Changing a minibinder against lactoylglutathione lyase

The target is lactoylglutathione lyase from Agaricales, possibly a single domain of it, with the sequence: MPRTEETASFKFNHTMLRVKDAKVSLDFYQNIIGMDLLSVRKFDDFTLYFLAFNHDGRELTDDEKAASRFSREGVLELTHNHGTENDPEFKGYANGNTDPGRGFGHIALAVDDVEKACERFDQLGVQFKKRPTDGKMRHIAFILDPDGYWIEIVPNKLTL

The starting design is a 78-residue minibinder: SPFSVEDLSPDQRERLRRAYEANRKSLAKASGSGGELSASDKERLAALISLVKNLRGSDTDDSPDALLAAVARYFERN

Computed backbone of the complex, before any changes:
Amino acid sequence: MPRTEETASFKFNHTMLRVKDAKVSLDFYQNIIGMDLLSVRKFDDFTLYFLAFNHDGRELTDDEKAASRFSREGVLELTHNHGTENDPEFKGYANGNTDPGRGFGHIALAVDDVEKACERFDQLGVQFKKRPTDGKMRHIAFILDPDGYWIEIVPNKLTL
Amino acid sequence: SPFSVEDLSPDQRERLRRAYEANRKSLAKASGSGGELSASDKERLAALISLVKNLRGSDTDDSPDALLAAVARYFERN
């Protein structure tokens, strides 16, 4: 049975992606995608970065950002195992979109104007897997993040 | 020290190459003729400047024009 008293408080809090180079990924998700960095958790051999869009109508303080990490939905977690950015033998993380080993596909961002968002992504050197003009699905796109993870770009209002 | 595209990682250079190609016409106008830049040209050049600054990750003594010139010289020769 959907939604019961026992599950009424549940949230889909976050998805985690492993990243080769945290500086490159943080630049992408903050400056190109436009997410806020909510908190950073550093351990001896890895660091966690939590990001989300700010739709609160005002800037949040650092304490408010950190406190919100588990109280909201739509959080992206980036995990940086230290040293992967400098290791010439490390060939990157698999992403589930190549045979063999298909699995997890992509995350998605809804935007007000897919064509305008993609024009900006193109101007900023973002790699596309599928442009809005490719194939039958003219109102969506797929871009790649710095690790090659797929991000689907969809309109807030989908009219097929 | 002056910005050099050769100091970027291979992944950073490839991203900068894609941005250069997307903005090549605006960049050529800025460096070649000294002619008027449209509002669209200015937006494209500002995006390219912003990308270069983010990729190097620190303050620089290079002016925006110097950054654009370095990008143009590198990709026009390579």

All structures and binding effects here were computed rather than measured, so they may be mistaken.

The first variant changed L to Y at position 51, in the binder's second helix, and the predicted effect was negative. Neither the starting design nor the variant could be placed on the target with confidence, so no contacts explained why the larger, more polar ring fared worse. The starting design remained the running best.

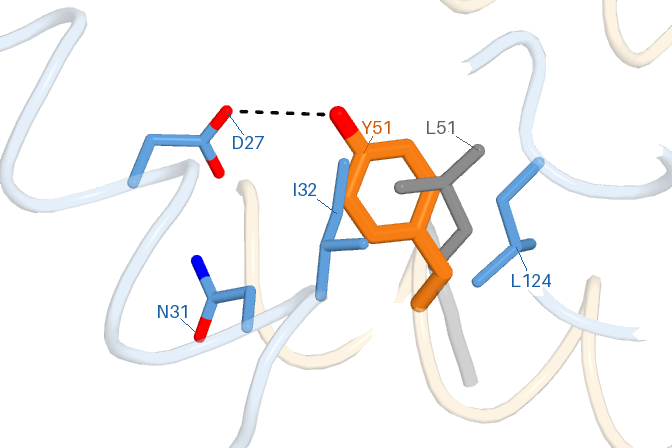
L to Y at position 51, with the old binder laid onto the new pose near target D27, N31, I32 and L124; the old side chain is gray, the new one orange and the target's residues blue. Throughout, dashed lines are the polar contacts of just the one model drawn; the text counts only contacts that most of the models share.

Changing R to M at position 15, in the first helix, together with R to T at position 44, in the second, had a negative predicted effect. The pair removed two positive charges, but the binder's placement stayed uncertain and neither change could be blamed individually.

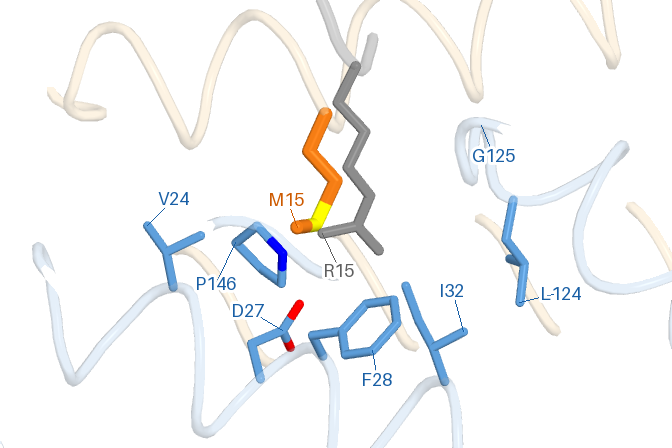
R to M at position 15, with target V24, D27, F28, I32, L124, G125 and P146.

For A to K at position 22, the predicted effect was negative. A long, charged side chain replaced a methyl group on the first helix, with no reliable binding mode before or after to show what it met.

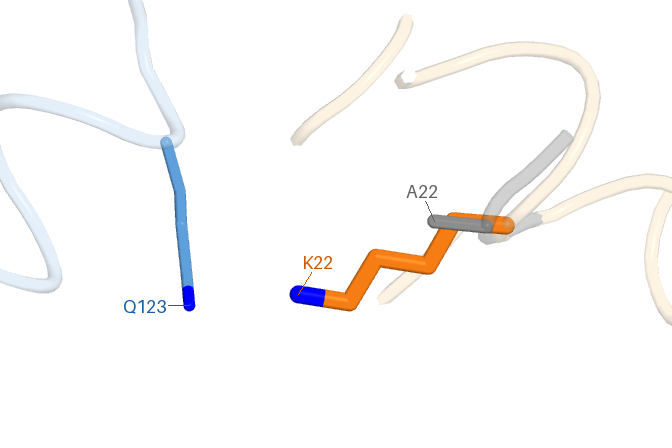
A to K at position 22, with the old binder laid onto the new pose near target Q123.

The next variant combined R to K at position 15 with N to D at position 23, and its predicted effect was negative. Lysine kept the positive charge, while aspartate added a negative one to the first helix. Without a dependable pose, their contributions could not be told apart, and both were dropped.

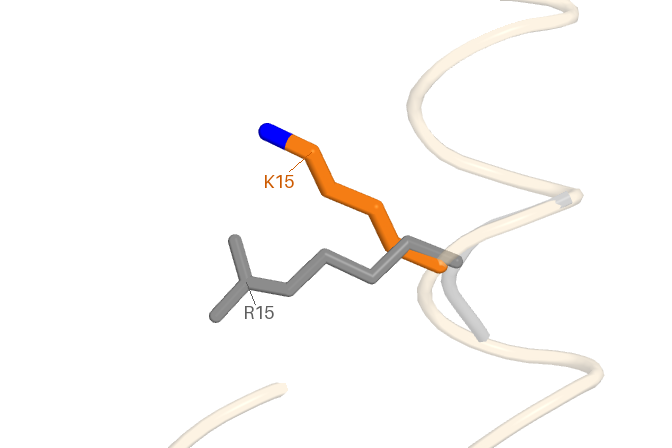
R to K at position 15, with the old binder laid onto the new pose and no target residue near enough to draw.

A to N at position 47, in the second helix, had a positive predicted effect. The binder now took up a well-defined position, with N47 hydrogen bonding to target Q123 and resting against target L124. An asparagine amide can both donate and accept hydrogen bonds, so it probably offered the glutamine a partner that alanine could not. This variant became the running best.

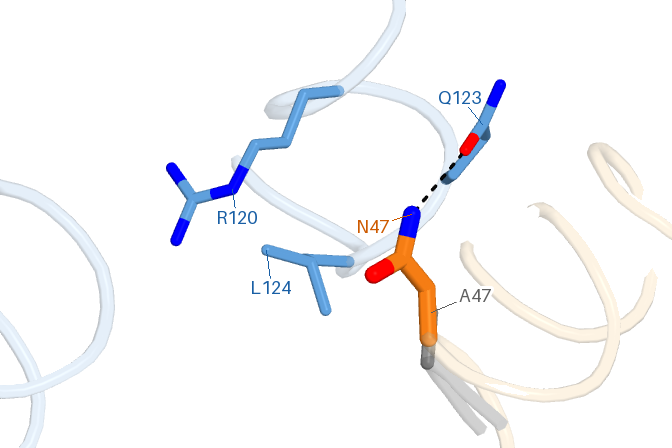
A to N at position 47, with target R120, Q123 and L124.

With D to A at position 11, the predicted effect was positive, and the change was carried forward. Neither side chain touched the target consistently, so contacts did not account for the gain. Alanine may have steadied the first helix, or losing a negative charge may have helped near an acidic part of the target.

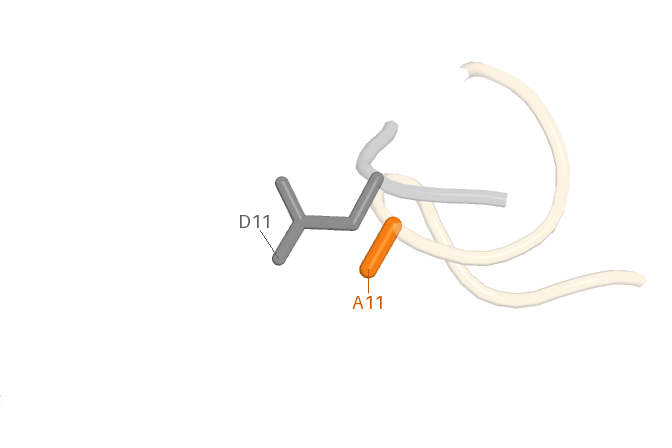
D to A at position 11, with no target residue near enough to draw.

A to K at position 22, now paired with N to S at position 54, gave a strongly negative predicted effect. In the running best, binder A22 lay against target D122 and binder N54 against target N31; the variant had no trustworthy pose. Lysine might seem a natural partner for aspartate, but it may have been too long for a close approach that suited alanine. That fitted its earlier result alone, although the shorter serine could also have cost a contact. Neither change was kept.

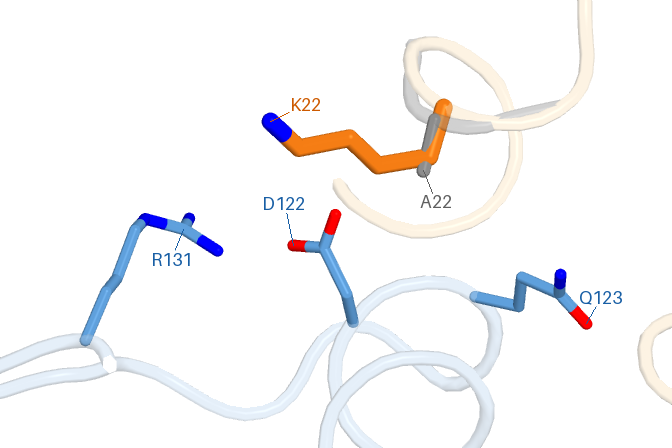
A to K at position 22, with target D122, Q123 and R131.

The predicted effect of A to V at position 19 was negative. Binder A19, on the first helix, had nestled against target L124, and with valine the placement became uncertain. Valine is more hydrophobic, but it branches close to the backbone and is less comfortable in a helix. It probably crowded a spot sized for a methyl group, and alanine was retained.

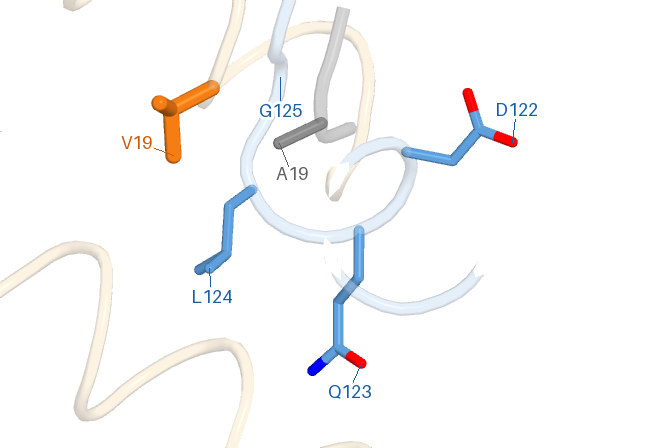
A to V at position 19, with target D122, Q123, L124 and G125.

R to F at position 15 and R to Q at position 44 together had a large negative predicted effect. Binder R15 had formed a salt bridge with target D27 and touched target G125, while binder R44 had lain along target Q123. The variant lost its defined binding mode. Phenylalanine cannot pair with a carboxylate, which offered a likely reason, but the shortening at position 44 may have contributed. Both arginines stayed.

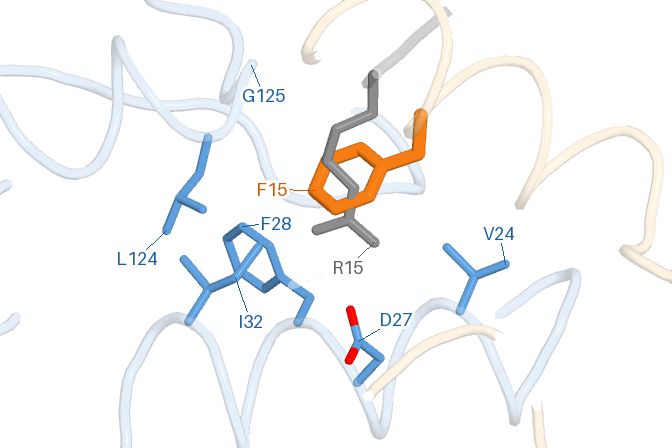
R to F at position 15, with target V24, D27, F28, I32, L124 and G125.

For E to W at position 43, in the second helix, the predicted effect was strongly negative. Binder E43 had only grazed target Q123, and the tryptophan variant could no longer be positioned reliably. A bulky indole may have been hard to accommodate at this polar edge. The running best was unchanged.

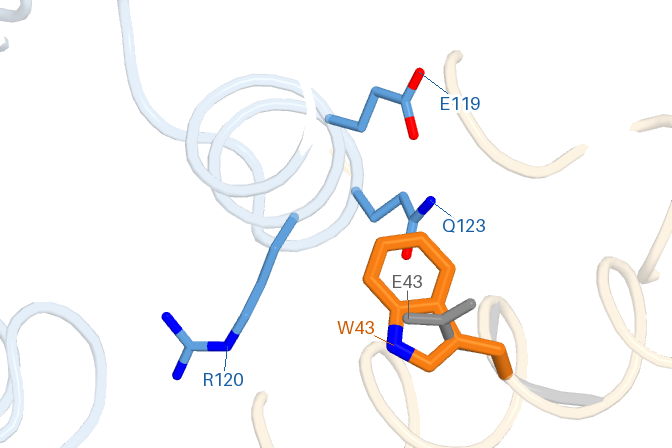
E to W at position 43, with the variant laid onto the earlier design's pose near target E119, R120 and Q123.

L to M at position 55, also in the second helix, produced a positive predicted effect and joined the running best. Both side chains merely brushed target D27, so the contacts gave no explanation. The flexible, unbranched methionine may have fitted more easily at the margin of the interface or within the binder itself.

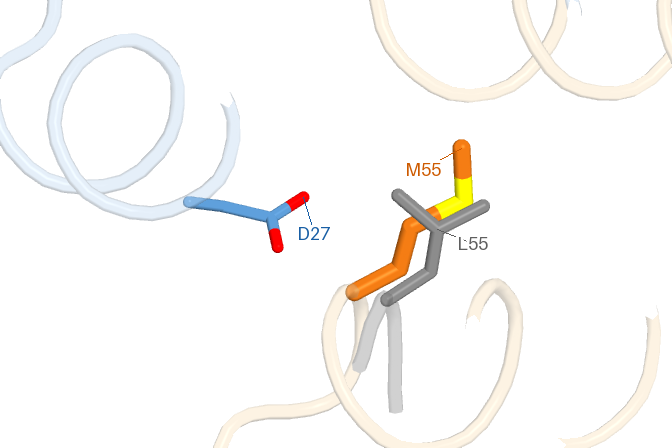
L to M at position 55, with target D27.

When A was changed to G at position 19, the predicted effect was negative. The binder kept a defined pose, but the contact with target L124 gave way to faint ones with target Q123 and G125. Glycine has no methyl group to fill the space and also tends to loosen helices. Taken with the valine result, this suggested that alanine was about the size the site could use, and it stayed.

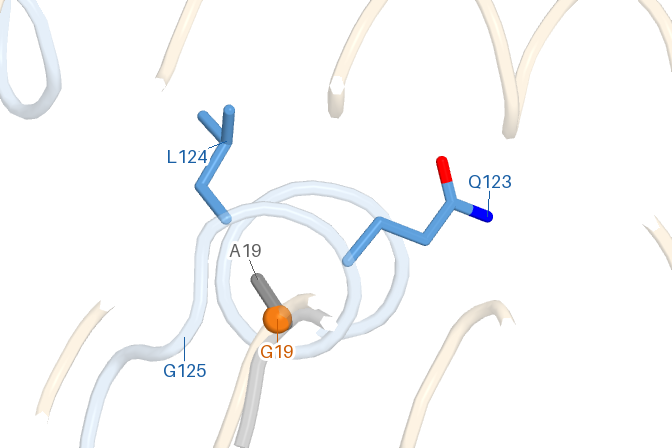
A to G at position 19, with target Q123, L124 and G125.

Q to H at position 12, made together with S to G at position 33, had a large positive predicted effect. Binder Q12, on the first helix, had only skimmed target V24. H12 sat against target V24 and D27 and hydrogen bonded to D27, and the neighboring binder A11 now reached V24 too. Histidine offers both a flat face for a nonpolar neighbor and a donor for a carboxylate, a good match for this patch. Position 33, in a loop, made no lasting target contact in either form. The contacts pointed toward histidine, but neither change was tested alone, and both entered the running best.

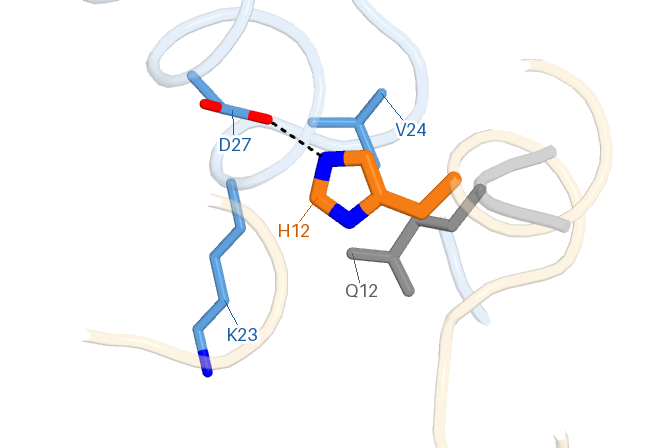
Q to H at position 12, with target K23, V24 and D27.

R to Y at position 15 had a strongly negative predicted effect. The arginine had bridged to target D27 while lying against target I32 and G125, and with tyrosine no dependable pose remained. Because this change came alone, it showed directly that the prediction relied on R15. Arginine probably served twice, with a charged tip for the aspartate and a flexible stem for packing. Charge alone might not suffice, since the earlier lysine variant also lost ground, though with a second change and an uncertain pose. R15 was kept.

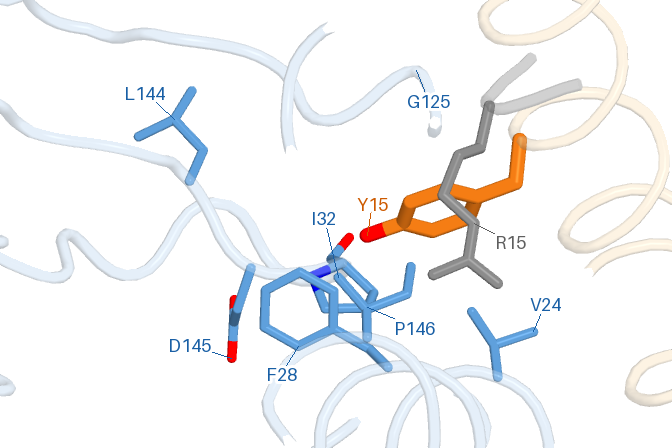
R to Y at position 15, with target V24, F28, I32, G125, L144, D145 and P146.

The predicted effect of R to S at position 73, in the third helix, was neutral. Neither residue engaged the target steadily, which fitted the indifference to losing a charge there. The running best kept arginine.

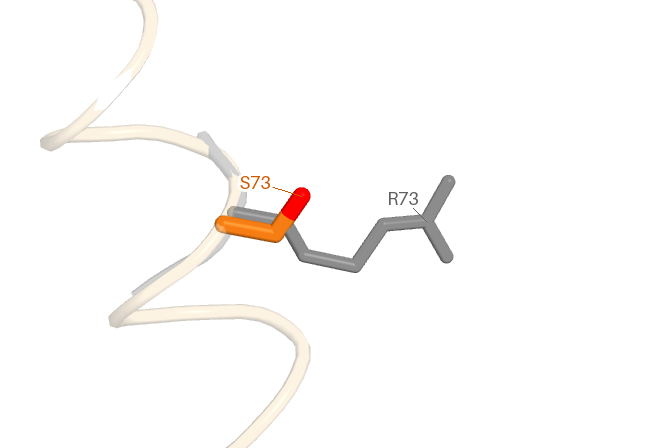
R to S at position 73, with no target residue near enough to draw.

Changing K to R at position 53, in the second helix, was likewise neutral in its predicted effect. One long, positive side chain replaced another, and neither had a persistent target partner. The change was not adopted.

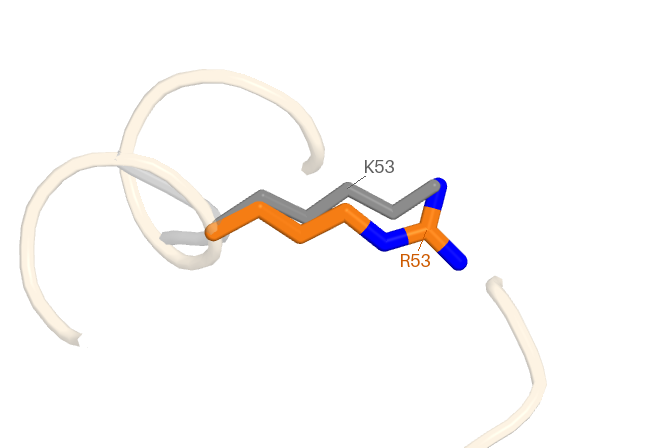
K to R at position 53, with no target residue near enough to draw.

The best design overall carried D to A at position 11, Q to H at 12, S to G at 33, A to N at 47 and L to M at 55. Its predicted binding was far better than that of the starting design, and its interface was confidently modelled. Its sequence was: SPFSVEDLSPAHRERLRRAYEANRKSLAKASGGGGELSASDKERLANLISLVKNMRGSDTDDSPDALLAAVARYFERN

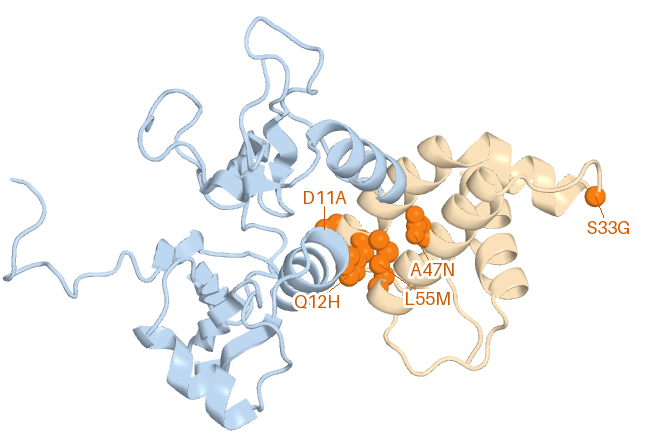
The whole final complex, with the target pale blue, the binder pale orange and the side chains that differ from the start as orange spheres.

The predictions favored a binder whose first two helices covered two neighboring target patches, one around V24, D27, N31 and I32, the other running from D122 to G125. At the first, they favored arginine at binder position 15 for the salt bridge to target D27. They also favored the design with histidine at 12, which hydrogen bonded to D27 and shared target V24 with binder A11. Binder N54 supplied the contact with target N31.

At the second patch, target L124 was surrounded by binder A19, N47 and L51. Asparagine was favored over alanine at 47, although its early hydrogen bond to Q123 was not among the final contacts. Binder A22 met target D122 and binder R44 met target Q123, while binder R18 and N23 hydrogen bonded to the backbone of target G125 and Q123, respectively. Methionine was preferred at 55 for reasons the contacts left open.

The predictions argued against an aromatic ring in place of R15, either valine or glycine at 19, lysine at 22, tryptophan at 43 and, on less certain structural grounds, tyrosine at 51. Positions 53 and 73 tolerated the changes tried. Overall, the models favored small side chains where the first helix came close to the target, and polar ones able to both pack and hydrogen bond around those spots.